Mutating a minibinder against a mycobacterial DUF3060 protein

The target was a DUF3060 domain-containing protein from Mycobacterium yunnanensis, possibly one domain of it, and the binder was a helical protein of 74 residues.

Target sequence: MHVRSWRLLVAAMGATVLAGCSDSGAPTVTAGSSGVQVEIANTINYGSVGTTTEIDCADGKSLTVGGSNNTLQVKGRCTNVNVGGADNKLTFAEITDALNVVGLNNTVSYSAGQPRVEDTGAGNSIRRG

Starting binder: SDNEKLVKELEELIDDFKEGKLSFEETLEKMIEAAKKYNPKIAKNFEIMVKRIKENGVPEYKGLKIIYNFAANQ

The predicted pose of the binder on its target:
């Protein structure tokens, strides 16, 4: 079967060289967990559904979570955080200016910062700690 | 997609609900349709939020306003 010889040559050359290097620094998203971060004007927009991933606000980016059923570990210093959607579990290292929760059944915690906190949704749980 | 058109449509749907022209279920269905039409990237989130509003027994008008406020923050 001629198809086997073609594919074996490509796999042997490409797989060995790439397996050791390029993806070792890949983002925290696993193969079964798809998430898309879209950054515009120092604001990260996260609209994915059903993901588990890490987000990095770095030194003062803002974050808008418009998706649902996400479990997000958010590191760095977040300036303004807006949480919409439903059933998100969000853990922040630090929020400095504002935390606004508009959605449903979201759980939000942050370890540092003294943001203004507003909850205009329903069933949300917000805690410092 | 044009999120401004979505927000305006949601306002009209809420007004229709308040006037008794639409039932709660009809209003929710039309809100999902409006998201699919004007801002399809959030339509799946509308569906999930609608499901949670019904499951949690959120008061009807509050539930509609939660969906409206979500769209307005996009």

The target site consisted mostly of glycine-rich loops, including Gly66 to Ser68, Gly84 to Asp87, Val102 to Asn105 and Thr120 to Gly123, beside strand residues such as Asn82 and Asn100. The binder met it with its third and fourth helices. All structures were computed, and each mutation's effect on binding was predicted rather than measured. Every variant was made from, and compared with, the best design so far, called the baseline.

The first variant, K62P, replaced a lysine in the binder's fourth helix that hydrogen-bonded to the backbone of target Gly121. The result was a large predicted loss, and the model could not place the binder reliably. Proline lacks a backbone amide hydrogen and may have distorted the helix.

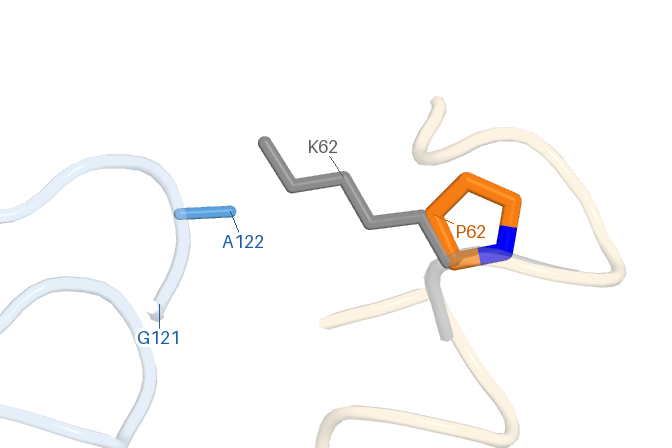
K62P, overlaid on the earlier pose near Gly121 and Ala122, with the old side chain gray, the new one orange and target residues blue. Throughout, dashed lines are the polar contacts of just the one model drawn; a bond that most other predictions lack is treated as absent in the text.

N73Q lengthened a fourth-helix residue that only grazed target Val102. This variant was a far better predicted binder and became the baseline. The pose shifted, Gln73 settled against target Asn82 and Val102, and binder Asn69 also reached Val102. The extra methylene probably let the amide span a gap that asparagine could not.

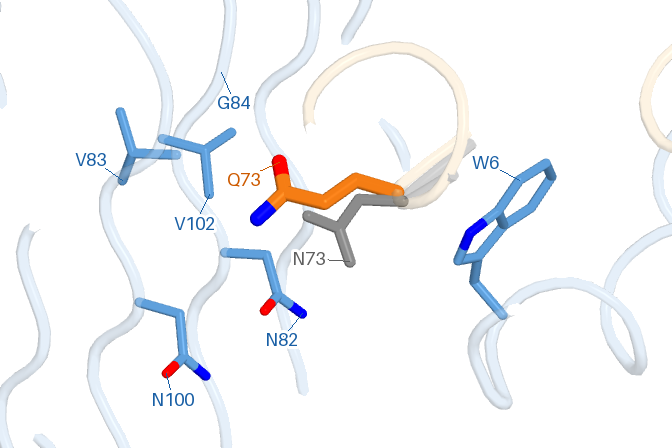
N73Q, with the old binder overlaid on the new pose, near target Asn82, Asn100 and Val102.

S1N/N56D changed the binder's first residue, which had no lasting target contact, and Asn56, which hydrogen-bonded to target Asn105. Predicted binding was essentially unchanged, so the baseline stayed. Asp56 kept the bond, as might be expected of a similarly sized hydrogen-bond acceptor.

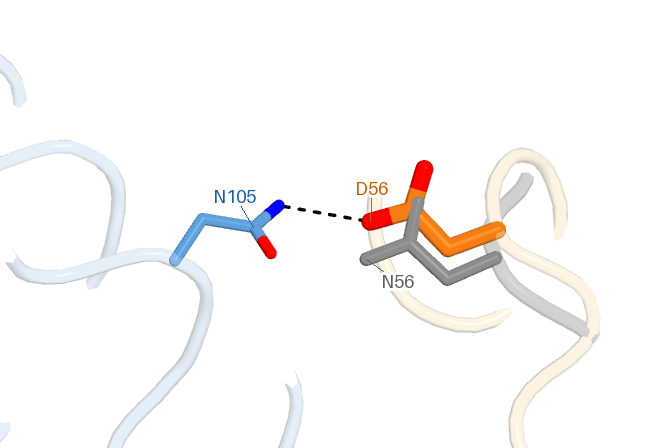
N56D beside target Asn105.

N45M/I48Q/R52K altered three residues of the third helix. Asn45 had bonded to target Gly66 and Ser68, Ile48 had rested on Ser68, and Arg52 had lain against Leu104 while forming a salt bridge with Asp87. By the model, the variant was much less likely to bind, and no dependable pose emerged. The loss could not be assigned to any one mutation.

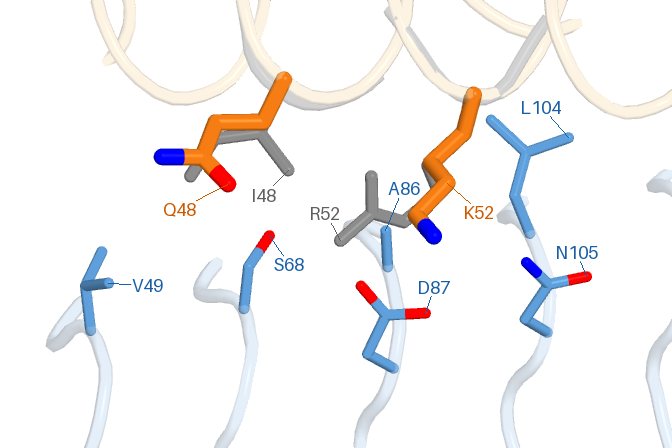
R52K and I48Q, overlaid on the earlier pose, near target Val49, Ser68, Asp87 and Leu104.

I48A shortened just the isoleucine that rested on target Ser68. It brought a large predicted loss and left the binder's placement uncertain. A methyl group was presumably too small to cover this edge of the site.

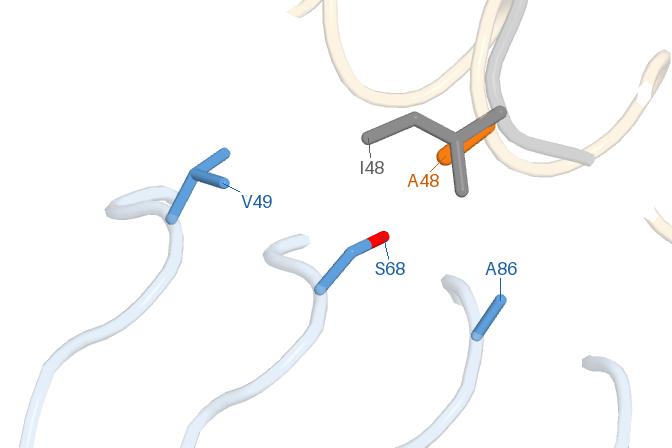
I48A near target Val49, Ser68 and Ala86.

I66L exchanged a fourth-helix isoleucine, in contact with target Leu104 and Gly121, for its isomer. The variant was a much poorer predicted binder, with no convincing pose. Because the two side chains are equally large and similarly hydrophobic, the position of the branch probably mattered.

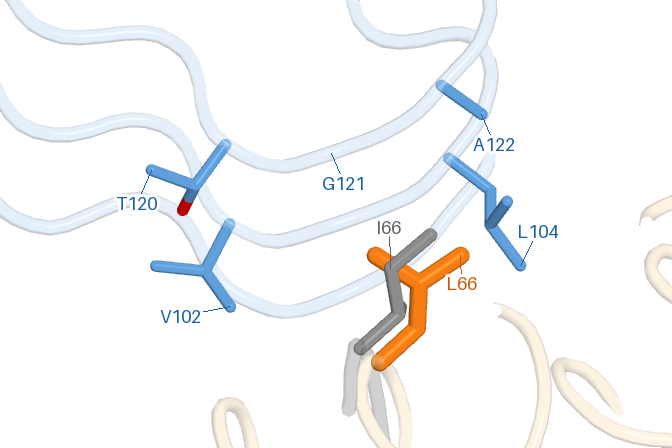
I66L among target Val102, Leu104, Gly121 and Ala122.

R52Q removed the charge from the arginine that paired with target Asp87 and leaned on Leu104. A large predicted loss followed. Gln52 touched target Ala86 and hydrogen-bonded to Asp87 and Asn105, while binder Asn56 lost its own bond to Asn105. Neutral hydrogen bonds apparently did not make up for the salt bridge.

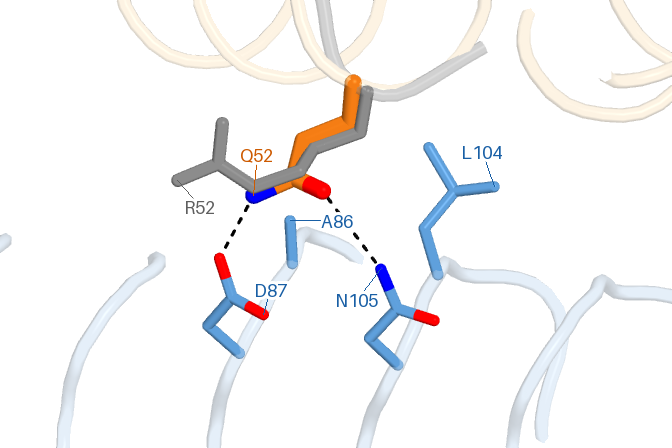
R52Q near target Ala86, Asp87, Leu104 and Asn105.

I42K/F70Y changed Ile42, which made no persistent target contact, and Phe70, which lay over target Gly66, Gly84 and Gly85. The pair gave a predicted gain and was carried forward. Tyr70 still covered Gly66 and Gly84 and added a hydrogen bond to the Gly66 backbone. Binder Asn45 moved its backbone bonding from target Gly66 and Ser68 to Gly47, and Lys42 stayed clear of the target. Glycines leave their backbone accessible to a flat ring with a hydroxyl, which made tyrosine a plausible cause, although neither mutation was tested alone.

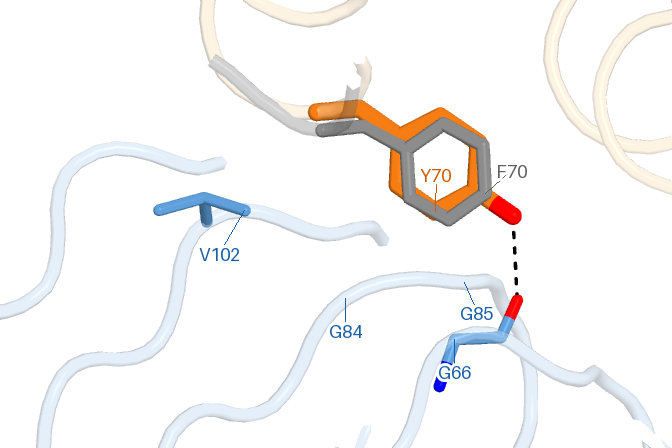
F70Y over target Gly66, Gly84 and Gly85.

R52H/I53L/V58F replaced the arginine paired with target Asp87, an isoleucine touching Leu104, and a loop valine that brushed Leu104 and Ala122. The model rated this variant far less likely to bind. Leu53 kept its contact and Phe58 spread across target Leu104, Ala122 and Gly123, but His52 bonded to Asn105 and formed no salt bridge. The missing ion pair was a reasonable suspect, given R52Q, though the other mutations may have contributed.

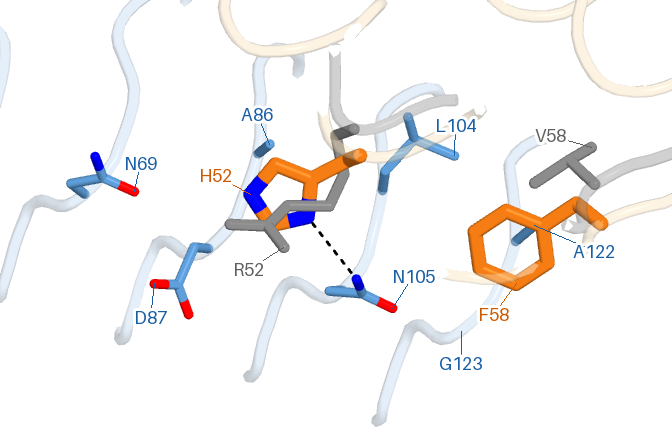
R52H and V58F near target Asp87, Leu104, Asn105, Ala122 and Gly123.

E29K reversed a charge in the binder's second helix, at a position with no regular target contact. It produced neither a predicted gain nor a loss and was not kept. The lysine likewise stayed off the interface.

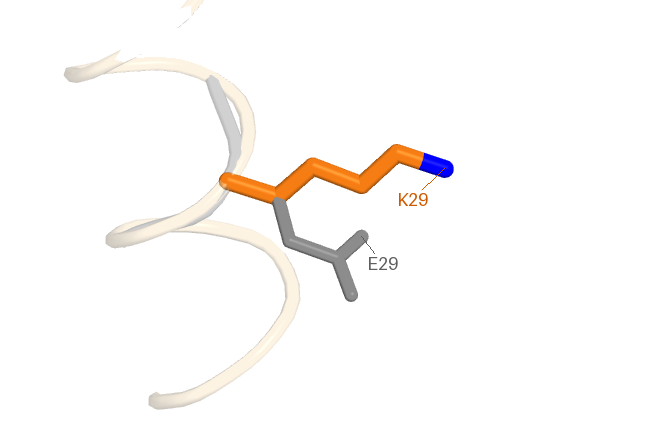
E29K, with the old binder overlaid on the new pose and no target residue near enough to draw.

Q73N restored asparagine where glutamine now touched target Asn82 and Val102 and bonded to the Gly84 backbone. The predicted loss was large. Asn73 only skimmed target Thr64, and binder Asn45 returned to its earlier backbone partners. The reversal supported the idea that position 73 needed glutamine's reach.

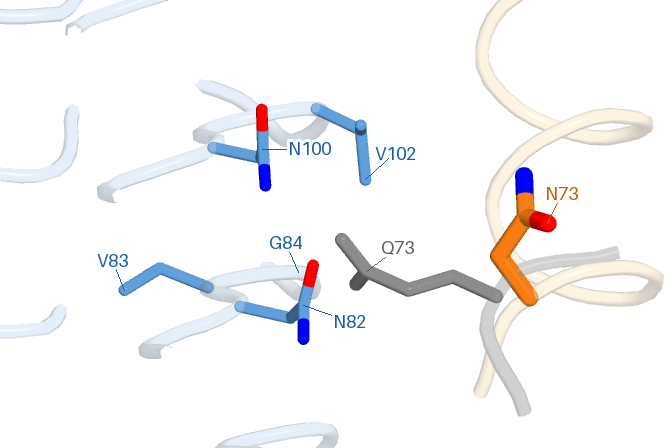
Q73N near target Asn82, Gly84, Asn100 and Val102.

N56M put a nonpolar side chain in place of the asparagine bonded to target Asn105. The variant was more likely to bind, by the model, and became the baseline. Met56 lay across target Leu104, Asn105 and Ala122. Covering this partly hydrophobic patch with a flexible chain seemed to be worth more than one hydrogen bond.

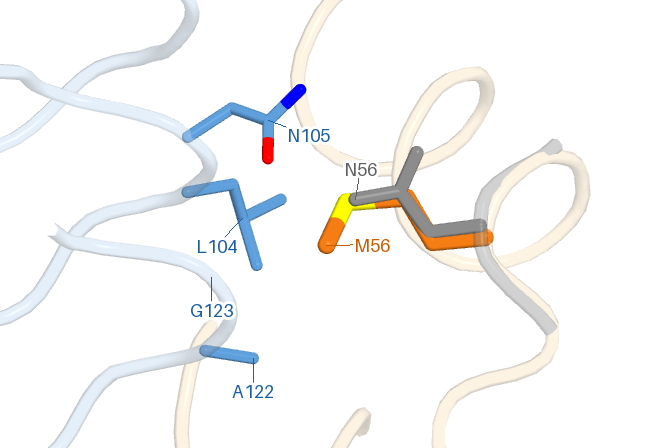
N56M beside target Leu104, Asn105 and Ala122.

I66L was then made in this baseline, where Ile66 still met target Leu104 and Gly121. It was again a much poorer predicted binder. Leu66 retained only Gly121, and binder Ile53 also lost touch with Leu104. Isoleucine's shape therefore appeared to support the packing around that target leucine.

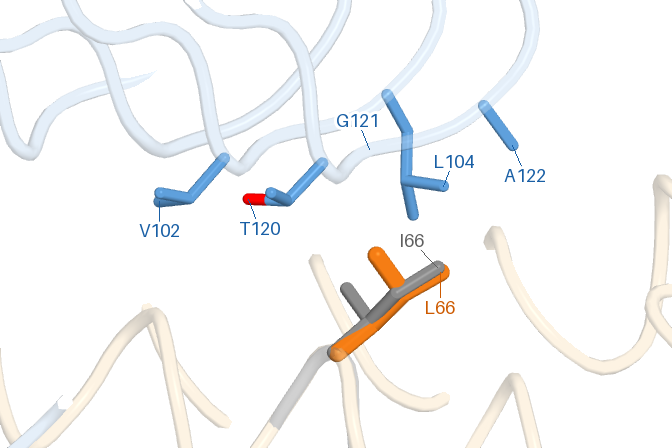
I66L, with the old binder overlaid on the new pose, near target Leu104, Gly121 and Ala122.

K62L replaced a lysine that by now made only glancing contact with target Gly121 and Ala122. Predicted binding held about level, and the baseline was retained. Leu62 had no lasting target contact. The lysine thus seemed dispensable, suggesting that the loss with K62P arose from proline's effect on the backbone.

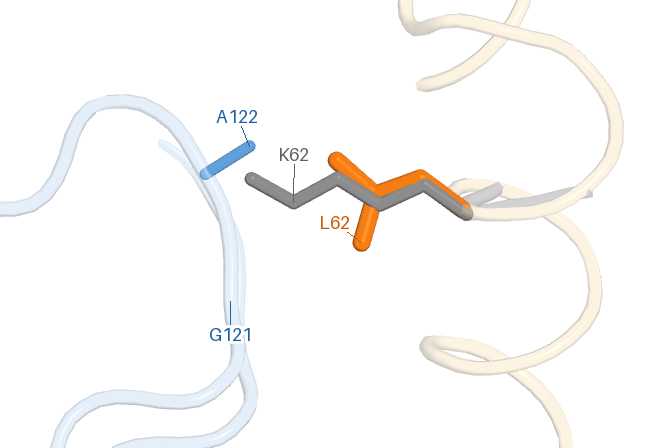
K62L near target Gly121 and Ala122.

E29K/N39M/F46Y changed residues in the binder's second helix, a loop and the third helix, none in sustained contact with the target. Together they made a better predicted binder, and all three were carried forward. The new side chains also lacked such contacts, so the interface offered no explanation. E29K alone had been neutral earlier, which hinted at the other two without separating them.

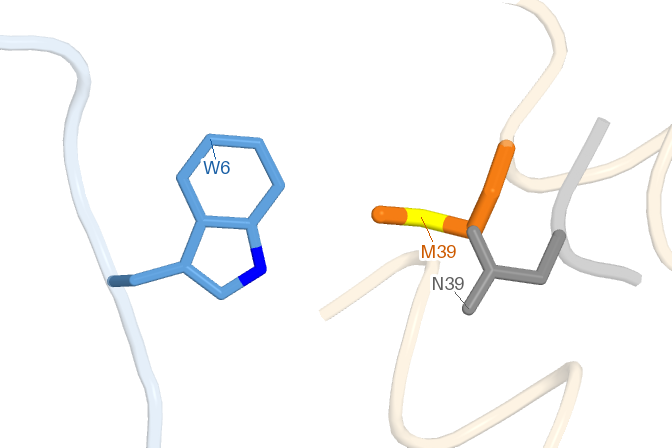
N39M with target Trp6.

M49I/M56K/Q73N altered Met49, which lay on target Gly85 and Leu104, Met56, which covered Leu104, Asn105 and Ala122, and Gln73, which touched Asn82 and Val102 and bonded to Gly84 and Asn100. The combination caused a large predicted loss. Ile49 and Lys56 hardly reached the target, and Asn73 kept only a bond to Asn100. Q73N had been costly by itself, so the harm from the other two could not be judged.

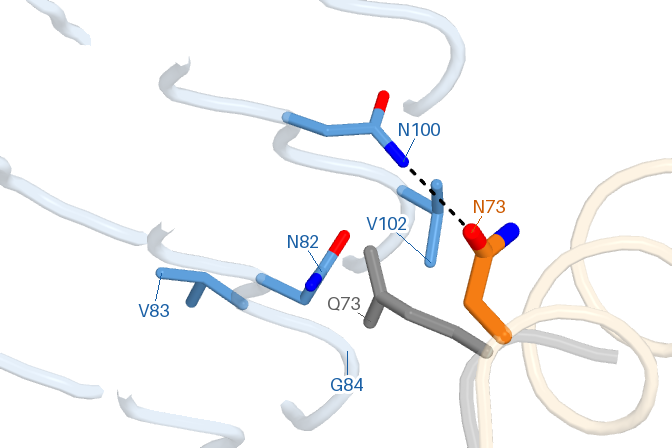
Q73N near target Asn82, Gly84, Asn100 and Val102.

M49E/R52K/Y70S replaced the methionine on target Gly85 and Leu104, the arginine paired with Asp87, and the tyrosine over Gly66 and Gly84. This variant was far less likely to bind, according to the model. In a shifted pose, Glu49 bonded to the Gly85 backbone and Lys52 preserved the salt bridge, but Ser70 made little contact. Losing the ring or placing a charge against target Leu104 could have been responsible; keeping the ion pair was not enough.

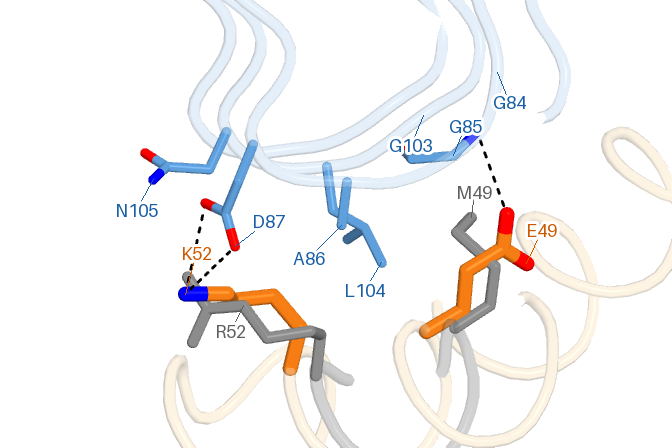
M49E and R52K near target Gly85, Ala86, Asp87 and Leu104.

K8Y/V58W/Q73L changed a first-helix lysine off the interface, the valine brushing target Leu104 and Ala122, and the glutamine bonded to Gly84 and Asn100. The outcome was a large predicted loss. Tyr8 stayed off the target, Trp58 reached Ala122 and Gly123, and Leu73 touched Thr64 and Asn82 but made no hydrogen bonds. The missing amide or the bulky tryptophan may have been the cause, but neither was isolated.

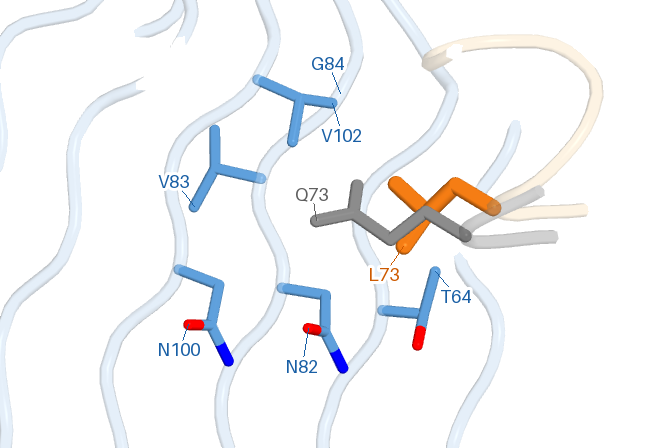
Q73L near target Thr64, Asn82, Gly84, Asn100 and Val102.

The best design overall carried E29K/N39M/I42K/F46Y/N56M/F70Y/N73Q. It was a far better predicted binder than the starting design, and its interface was modelled with confidence.

Final binder: SDNEKLVKELEELIDDFKEGKLSFEETLKKMIEAAKKYMPKKAKNYEIMVKRIKEMGVPEYKGLKIIYNYAAQQ

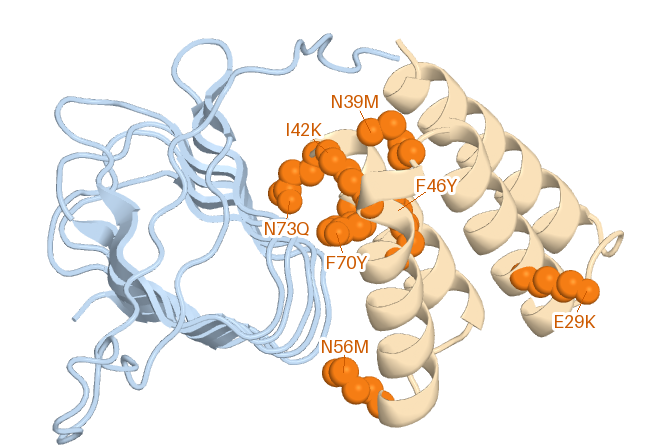
The final complex, with the target pale blue, the binder pale orange and side chains that differ from the start as orange spheres.

For this target, the predictions favored nonpolar packing around its Leu104, supplied by binder Met49, Ile53, Met56 and Ile66, with Ile48 covering target Val49 and Ser68. Single mutations supported methionine at binder position 56, isoleucine's shape at 66 and more bulk than alanine at 48.

The favored polar contacts were a positive charge at binder position 52, here arginine, opposite target Asp87, and glutamine at 73, long enough to reach target Asn82 and Val102 and bond to Gly84 and Asn100. Tyr70 over the target's glycine loops and Asn45 bonded to its Gly47 backbone completed the main contacts, although neither was tested alone. The predictions argued against proline at binder position 62, leucine at 66, shortening 48 or 73, and neutralizing 52. Large aromatics at 58 appeared only in poorer predicted binders, always alongside other mutations, so their effect remained unresolved.